Side-chain changes in a minibinder against a DUF3892 protein

The target is a DUF3892 domain-containing protein from Gammaproteobacteria.

Target sequence: MADRKVTKTGKGDGNVITKLCNSGEWWSPRSKDDAIDDIDSGRHSYYVMVGSSKVNIHVVNVGGKKHLRTDRDGKGKNNLEELPDC

Starting binder sequence: GEEELSEEEQEEMRQRAEDLFDEYQDDGNEFMAELRRENGATSDDENARFMSRLNWREVYRRFRRFLRRRGRLQ

In silico complex, binder last:
Amino acid sequence: MADRKVTKTGKGDGNVITKLCNSGEWWSPRSKDDAIDDIDSGRHSYYVMVGSSKVNIHVVNVGGKKHLRTDRDGKGKNNLEELPDC
Amino acid sequence: GEEELSEEEQEEMRQRAEDLFDEYQDDGNEFMAELRRENGATSDDENARFMSRLNWREVYRRFRRFLRRRGRLQ
Repeated sequence: MADRKVTKTGKGDGNVITKLCNSGEWWSPRSKDDAIDDIDSGRHSYYVMVGSSKVNIHVVNVGGKKHLRTDRDGKGKNNLEELPDC
Repeated sequence: GEEELSEEEQEEMRQRAEDLFDEYQDDGNEFMAELRRENGATSDDENARFMSRLNWREVYRRFRRFLRRRGRLQ
């Protein structure tokens, strides 16, 4: 089980996160679906750095679909949207 | 080959390969960078397509060989 740092994200329509990236890491780019499976199974965890703080990435159900976010309830700031594009 | 593996067997091979990469992360990053270079995957889009098409059974076999050459495995 590895705790994976995310430094870039792929975005689709409506700024939906489509993949997680960290250049130079063997697992990167990691598709949204694979990352969700990793998190739901407990096999891997993913995080971003906000300043000096480690902020975990969660699977959040929005409108019956699973998404990747840093805000648990989907009502806060999703730090993933502000990362550089991959 | 890979067409003979069930979807479950393919996933098991991927998990075994990923476990090995997790155990030897620095070597794994170097190996994958070389593999991507060999296959001309330089942009983020090219790398995404490359990763989606990986033959994890062959990647596992090649990475084990890479590790043996570097003295990490017997």

All structures here are predicted, and every outcome comes from comparing computed interfaces, not from measurement.

Problem 1. In the binder's first helix, E18 lies against target W26 and forms a salt bridge with target R30. What does E18D do?

Solution. Computed binding goes down, and the starting design remains the parent sequence. D18 still touches target W26, but trades R30 for a salt bridge with target R4 and a hydrogen bond to target H44. Binder Q15 also loses its hydrogen bond to target R43. The new contacts apparently do not repay these losses.

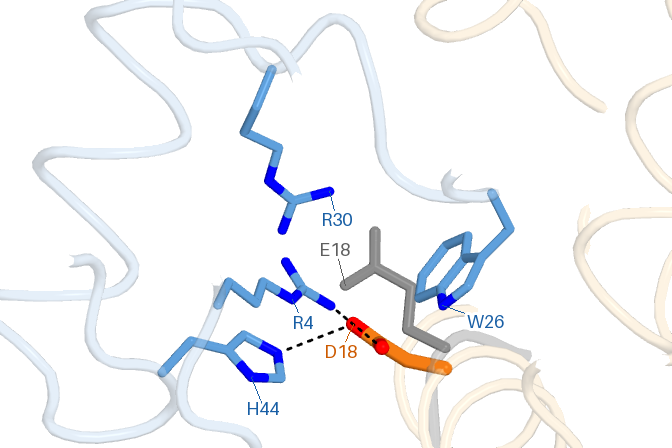
E18D, with the old side chain gray, the new one orange, and target R4, W26, R30 and H44 blue. Each close-up shows one of several predicted models, with close polar atoms joined by dashes; a bond that most other predictions lack is treated as absent in the text.

Problem 2. Binder Q15, in the first helix, rests against target R43 and hydrogen-bonds to it. How does Q15H fare?

Solution. The change is predicted to be tolerated, with no clear gain, and is not kept. H15 touches target R43 without the hydrogen bond, suggesting that this bond matters little.

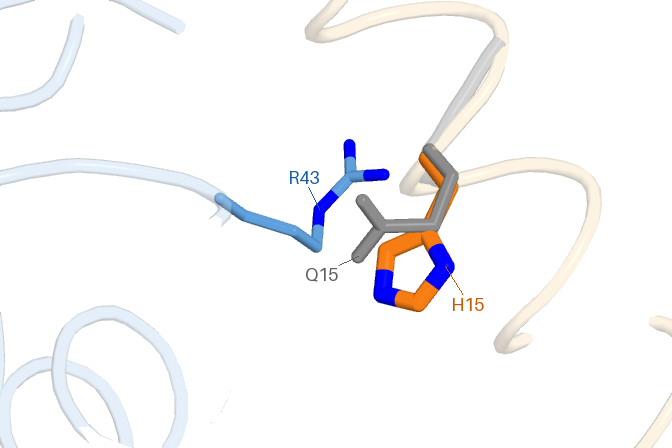
Q15H beside target R43.

Problem 3. Binder G28, in the second helix, only grazes target W26. What follows from G28A?

Solution. The calculation favors it, and A28 enters the parent sequence. Alanine sits against target W26, where its methyl group probably fills a small gap. It may also steady the helix better than flexible glycine does.

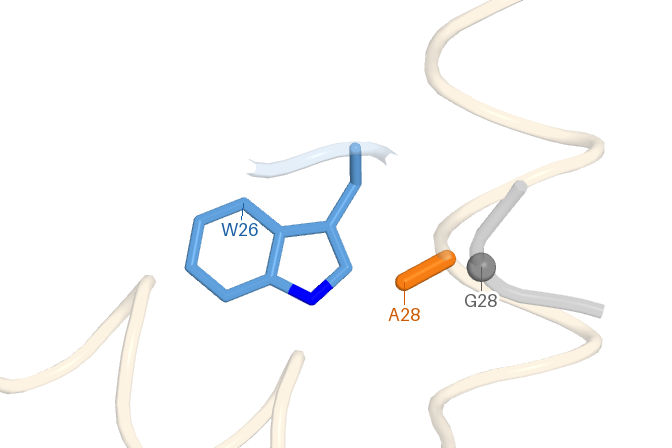
G28A beside target W26.

Problem 4. Binder F21, in the first helix, lies against target W26. What is the effect of F21Y?

Solution. Computed binding goes down sharply, so F21 stays. Y21 also touches target W26, and the contacts alone do not explain the drop. The added hydroxyl may be costly to bury.

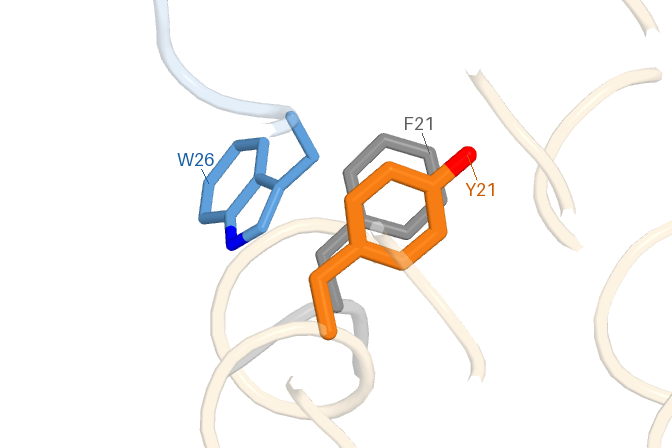
F21Y with target W26.

Problem 5. Binder E18 touches target W26 and pairs with target R30. How does E18Y compare with the parent sequence?

Solution. The variant is expected to be a much weaker binder and is dropped. Y18 meets target W26 but cannot form a salt bridge with R30, and binder R14 loses its salt bridge with target D34. Ring contact seems a poor substitute for these charge pairs.

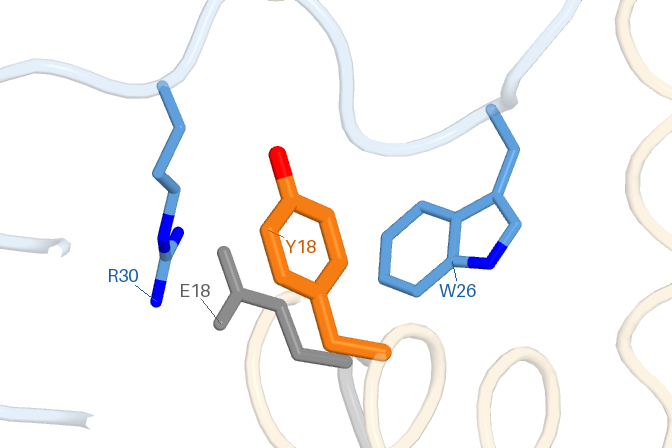
E18Y with target W26 and R30.

Problem 6. F21Q replaces the binder's phenyl ring next to target W26 with a polar amide. What happens?

Solution. This change is predicted to be highly damaging, and the parent sequence stands. Q21 still reaches target W26, but probably offers it a poorer nonpolar surface than phenylalanine does.

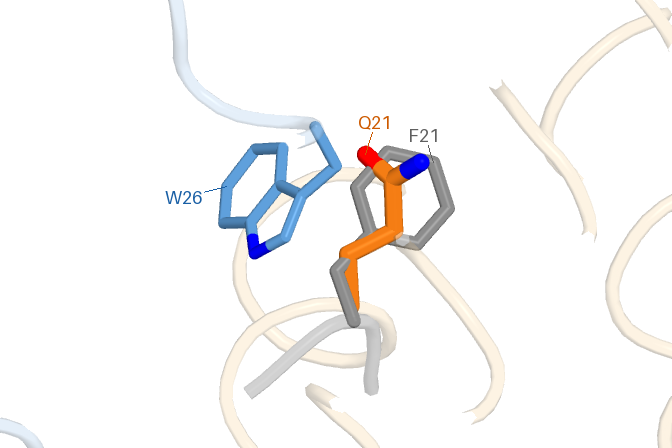
F21Q next to target W26.

Problem 7. In the third helix, binder D44 forms a salt bridge with target K8 and touches target C86. What does D44M do?

Solution. It is disfavored by the calculation and set aside. M44 touches target C21, P29 and C86, but the salt bridge is gone. The charge pair appears to be worth more than the wider nonpolar contact.

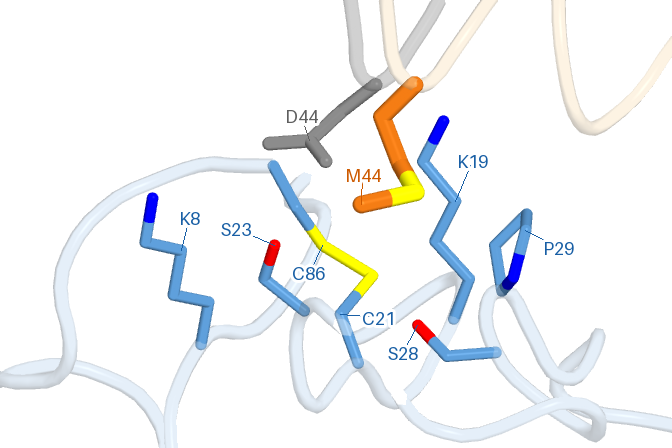
D44M among target residues including K8, C21, P29 and C86.

Problem 8. Binder A28 sits against target W26. How does A28Y fare?

Solution. The calculation strongly disfavors it, so alanine remains. The variant cannot be placed reliably on the target, leaving its contacts unknown. A space that suits a methyl group may be too small for a ring.

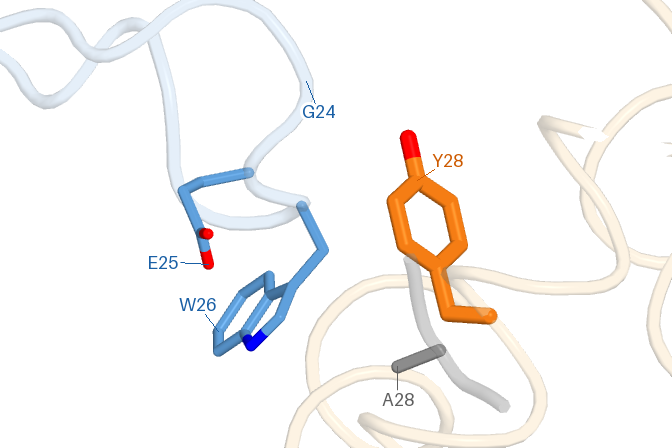
A28Y with target G24, E25 and W26.

Problem 9. This trial repeats E18D, now in a parent sequence carrying A28, where binder E18 still contacts target W26 and R30. What is the result?

Solution. Computed binding falls steeply, and E18 is retained. This time D18 forms salt bridges with both target R4 and R30 and touches W26, but it also lies near the negative charge of target D38. Repulsion may contribute, and both aspartate trials suggest that glutamate's extra length places the charge better.

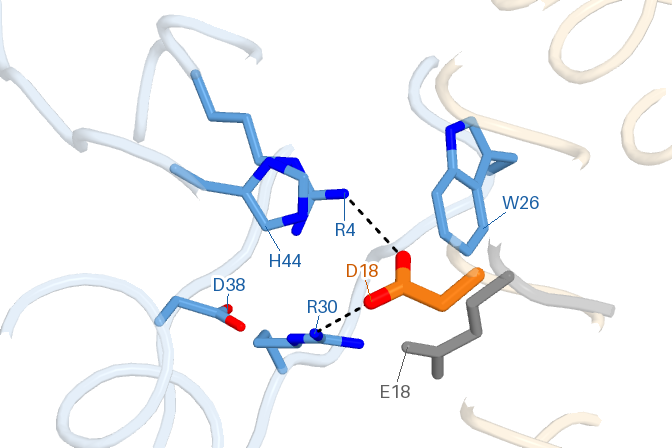
E18D with target R4, W26, R30, D38 and H44.

Problem 10. From the second helix, binder R36 hydrogen-bonds to the backbone of target W26 and S28. What follows from R36F?

Solution. A far weaker binder is expected, and the change is discarded. F36 merely brushes target S28, and its ring cannot donate those hydrogen bonds. New contacts of binder N29 with target G24 and binder A48 with target P29 apparently fail to compensate.

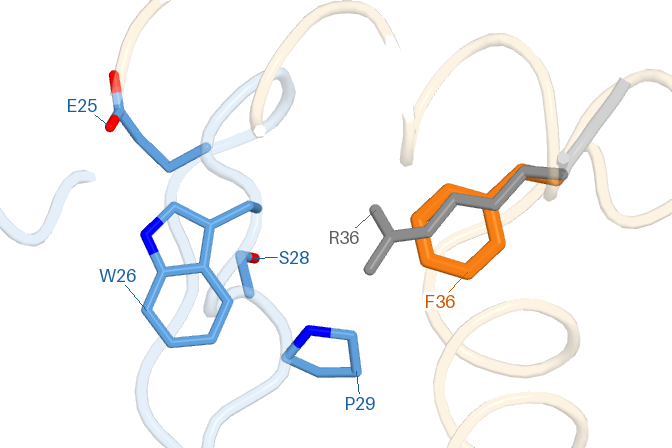
R36F with target E25, W26, S28 and P29.

Problem 11. Binder D22, in the first helix, has a salt bridge with target R4 and a hydrogen bond to target H44. What does D22E do?

Solution. It is predicted to be damaging, so D22 stays. E22 keeps the salt bridge and touches target A2 and H44, but loses the hydrogen bond. Here the shorter acid seems better placed to serve both partners.

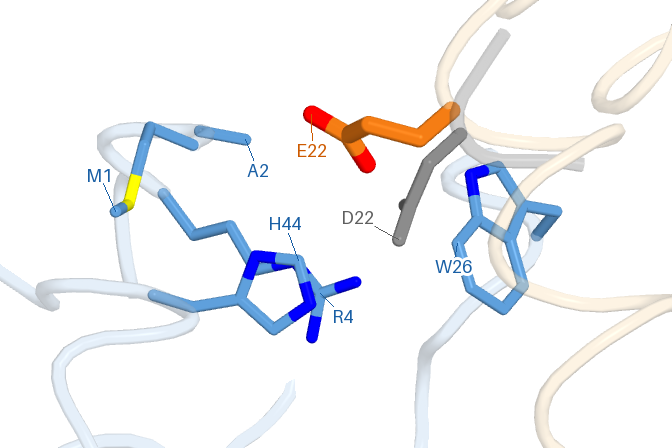
D22E with target residues including A2, R4 and H44.

Problem 12. Binder Q25, in the second helix, makes glancing contact with target A2 and W26. How does Q25S fare?

Solution. Computed binding is essentially unchanged, and the parent sequence keeps Q25. S25 has only a light contact with target W26, so neither side chain seems to contribute much.

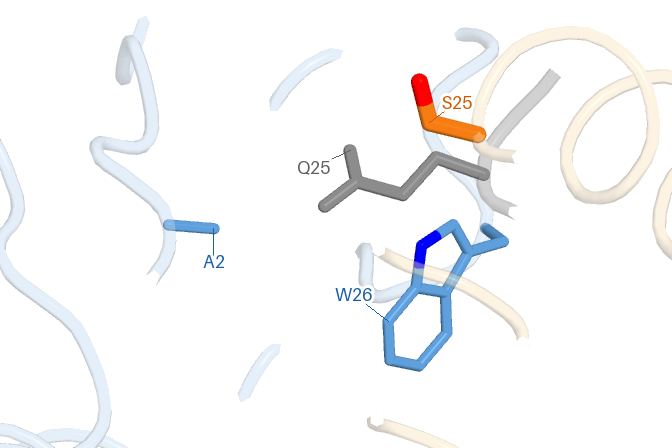
Q25S with target A2 and W26.

Problem 13. F21I puts a branched aliphatic side chain where the binder's ring meets target W26. What is the effect?

Solution. The change is heavily disfavored by the calculation and is not adopted. No dependable bound arrangement emerges. Together with the tyrosine and glutamine trials, this suggests that the position needs both a flat shape and a fully nonpolar surface.

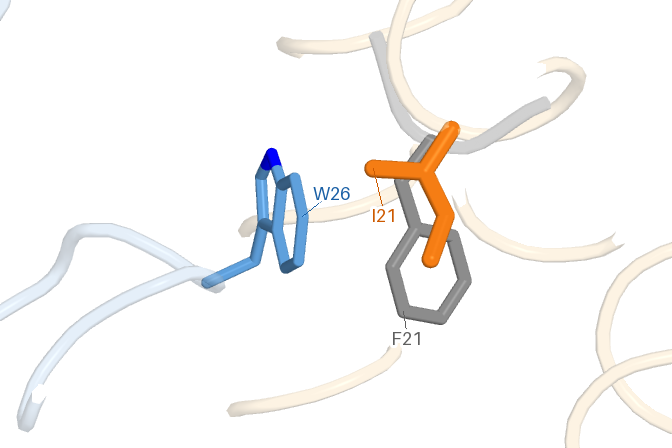
F21I laid onto the pose of the parent sequence, with target W26.

Problem 14. Binder N47, in the third helix, scarcely reaches target P29. What happens with N47A?

Solution. It is predicted to be advantageous and joins the parent sequence. A47 settles against target P29, as does neighboring binder A48. A small nonpolar side chain probably suits the proline ring better than an amide, and alanine also favors a helix.

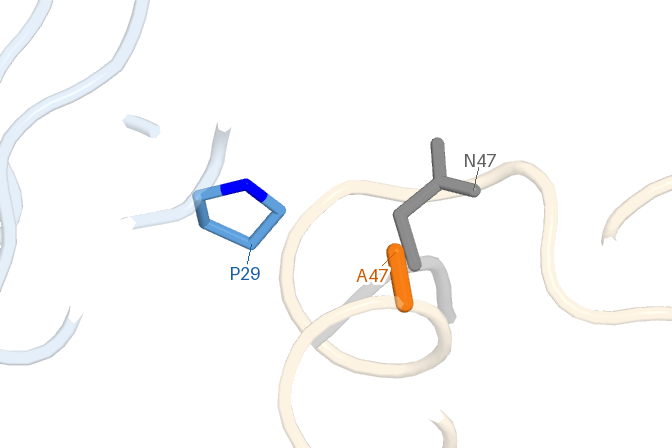
N47A beside target P29.

Problem 15. Binder M13, in the first helix, has no consistent contact with the target. What does M13W do?

Solution. Computed binding goes up, and W13 is carried forward. It has no consistent target contact either, while binder Q15 loses its hydrogen bond to target R43 and binder A48 its contact with target P29. The contacts do not explain the gain, which might arise within the binder itself.

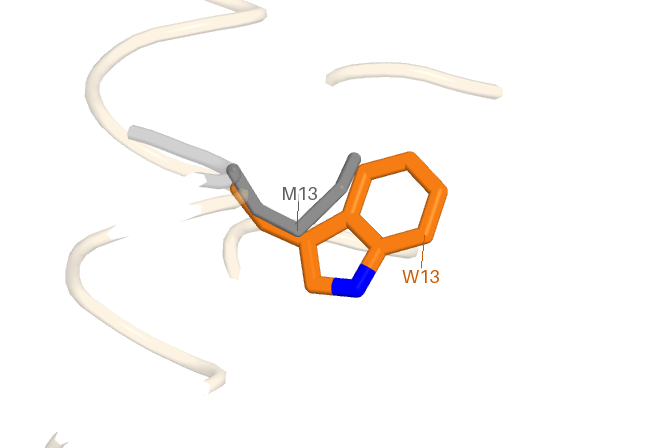
M13W, with no target residue near enough to be drawn.

Problem 16. In the second helix, binder N29 touches target E25 and hydrogen-bonds to the backbone of target W26. How does N29E fare?

Solution. The change is predicted to be severely damaging, so N29 stays. The modelled complex is too uncertain for contacts to be read. Glutamate may be repelled by target E25, and it lacks asparagine's ability to donate a side-chain hydrogen bond.

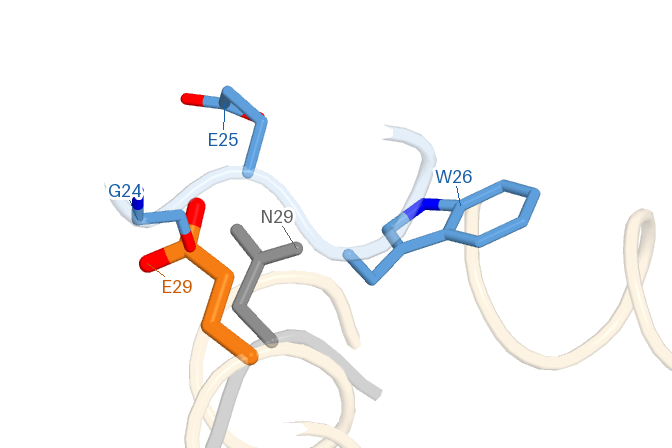
N29E with target G24, E25 and W26.

Problem 17. Binder E18 still lies against target W26 and pairs with target R30. What follows from E18F?

Solution. Computed binding drops greatly, and the parent sequence is retained. F18 touches target W26 but has no charge to offer R30. As with tyrosine, the lost salt bridge is a likely cause.

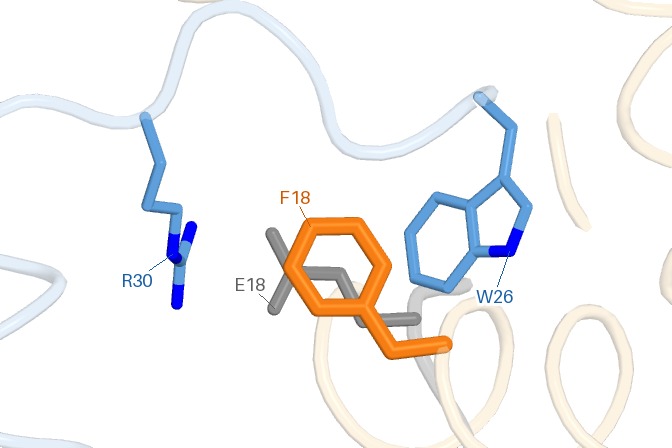
E18F with target W26 and R30.

The best design overall carries M13W, G28A and N47A. Its interface is predicted with confidence, and it is expected to be a much stronger binder than the starting design.

Final binder sequence: GEEELSEEEQEEWRQRAEDLFDEYQDDANEFMAELRRENGATSDDEAARFMSRLNWREVYRRFRRFLRRRGRLQ

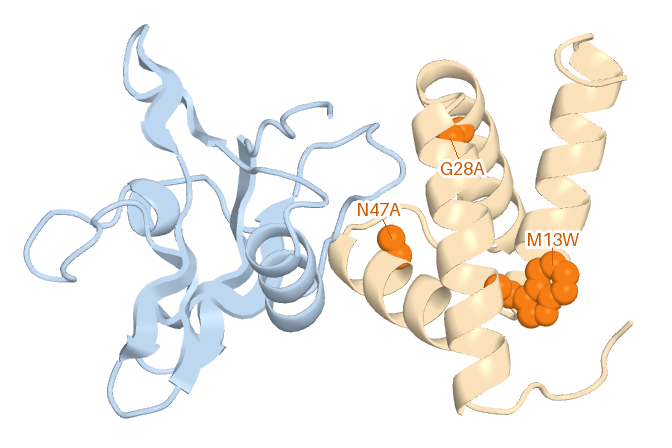
The final complex, with the target pale blue, the binder pale orange, and side chains that differ from the start as orange spheres.

The predictions favor a binder that closely surrounds target W26, using binder E18, F21, A28 and M32, although M32 is never varied. Position 21 prefers phenylalanine to tyrosine, glutamine or isoleucine. Position 28 prefers alanine to both glycine and bulky tyrosine. Alanine is also favored at binder position 47, against target P29.

Around this core, the predictions favor well-placed polar groups on the binder: glutamate at 18 for target R30, aspartate at 22 for target R4 and H44, and aspartate at 44 for target K8. Binder N29 and R36 supply hydrogen bonds to the target's loop backbone. Binder positions 15 and 25 tolerate the changes tried, and tryptophan is favored at 13 for reasons the contacts do not reveal. The changes to avoid, by these predictions, are altering the length of the acids at 18 and 22, trading salt bridges or backbone hydrogen bonds for nonpolar bulk, and placing a negative charge beside target E25.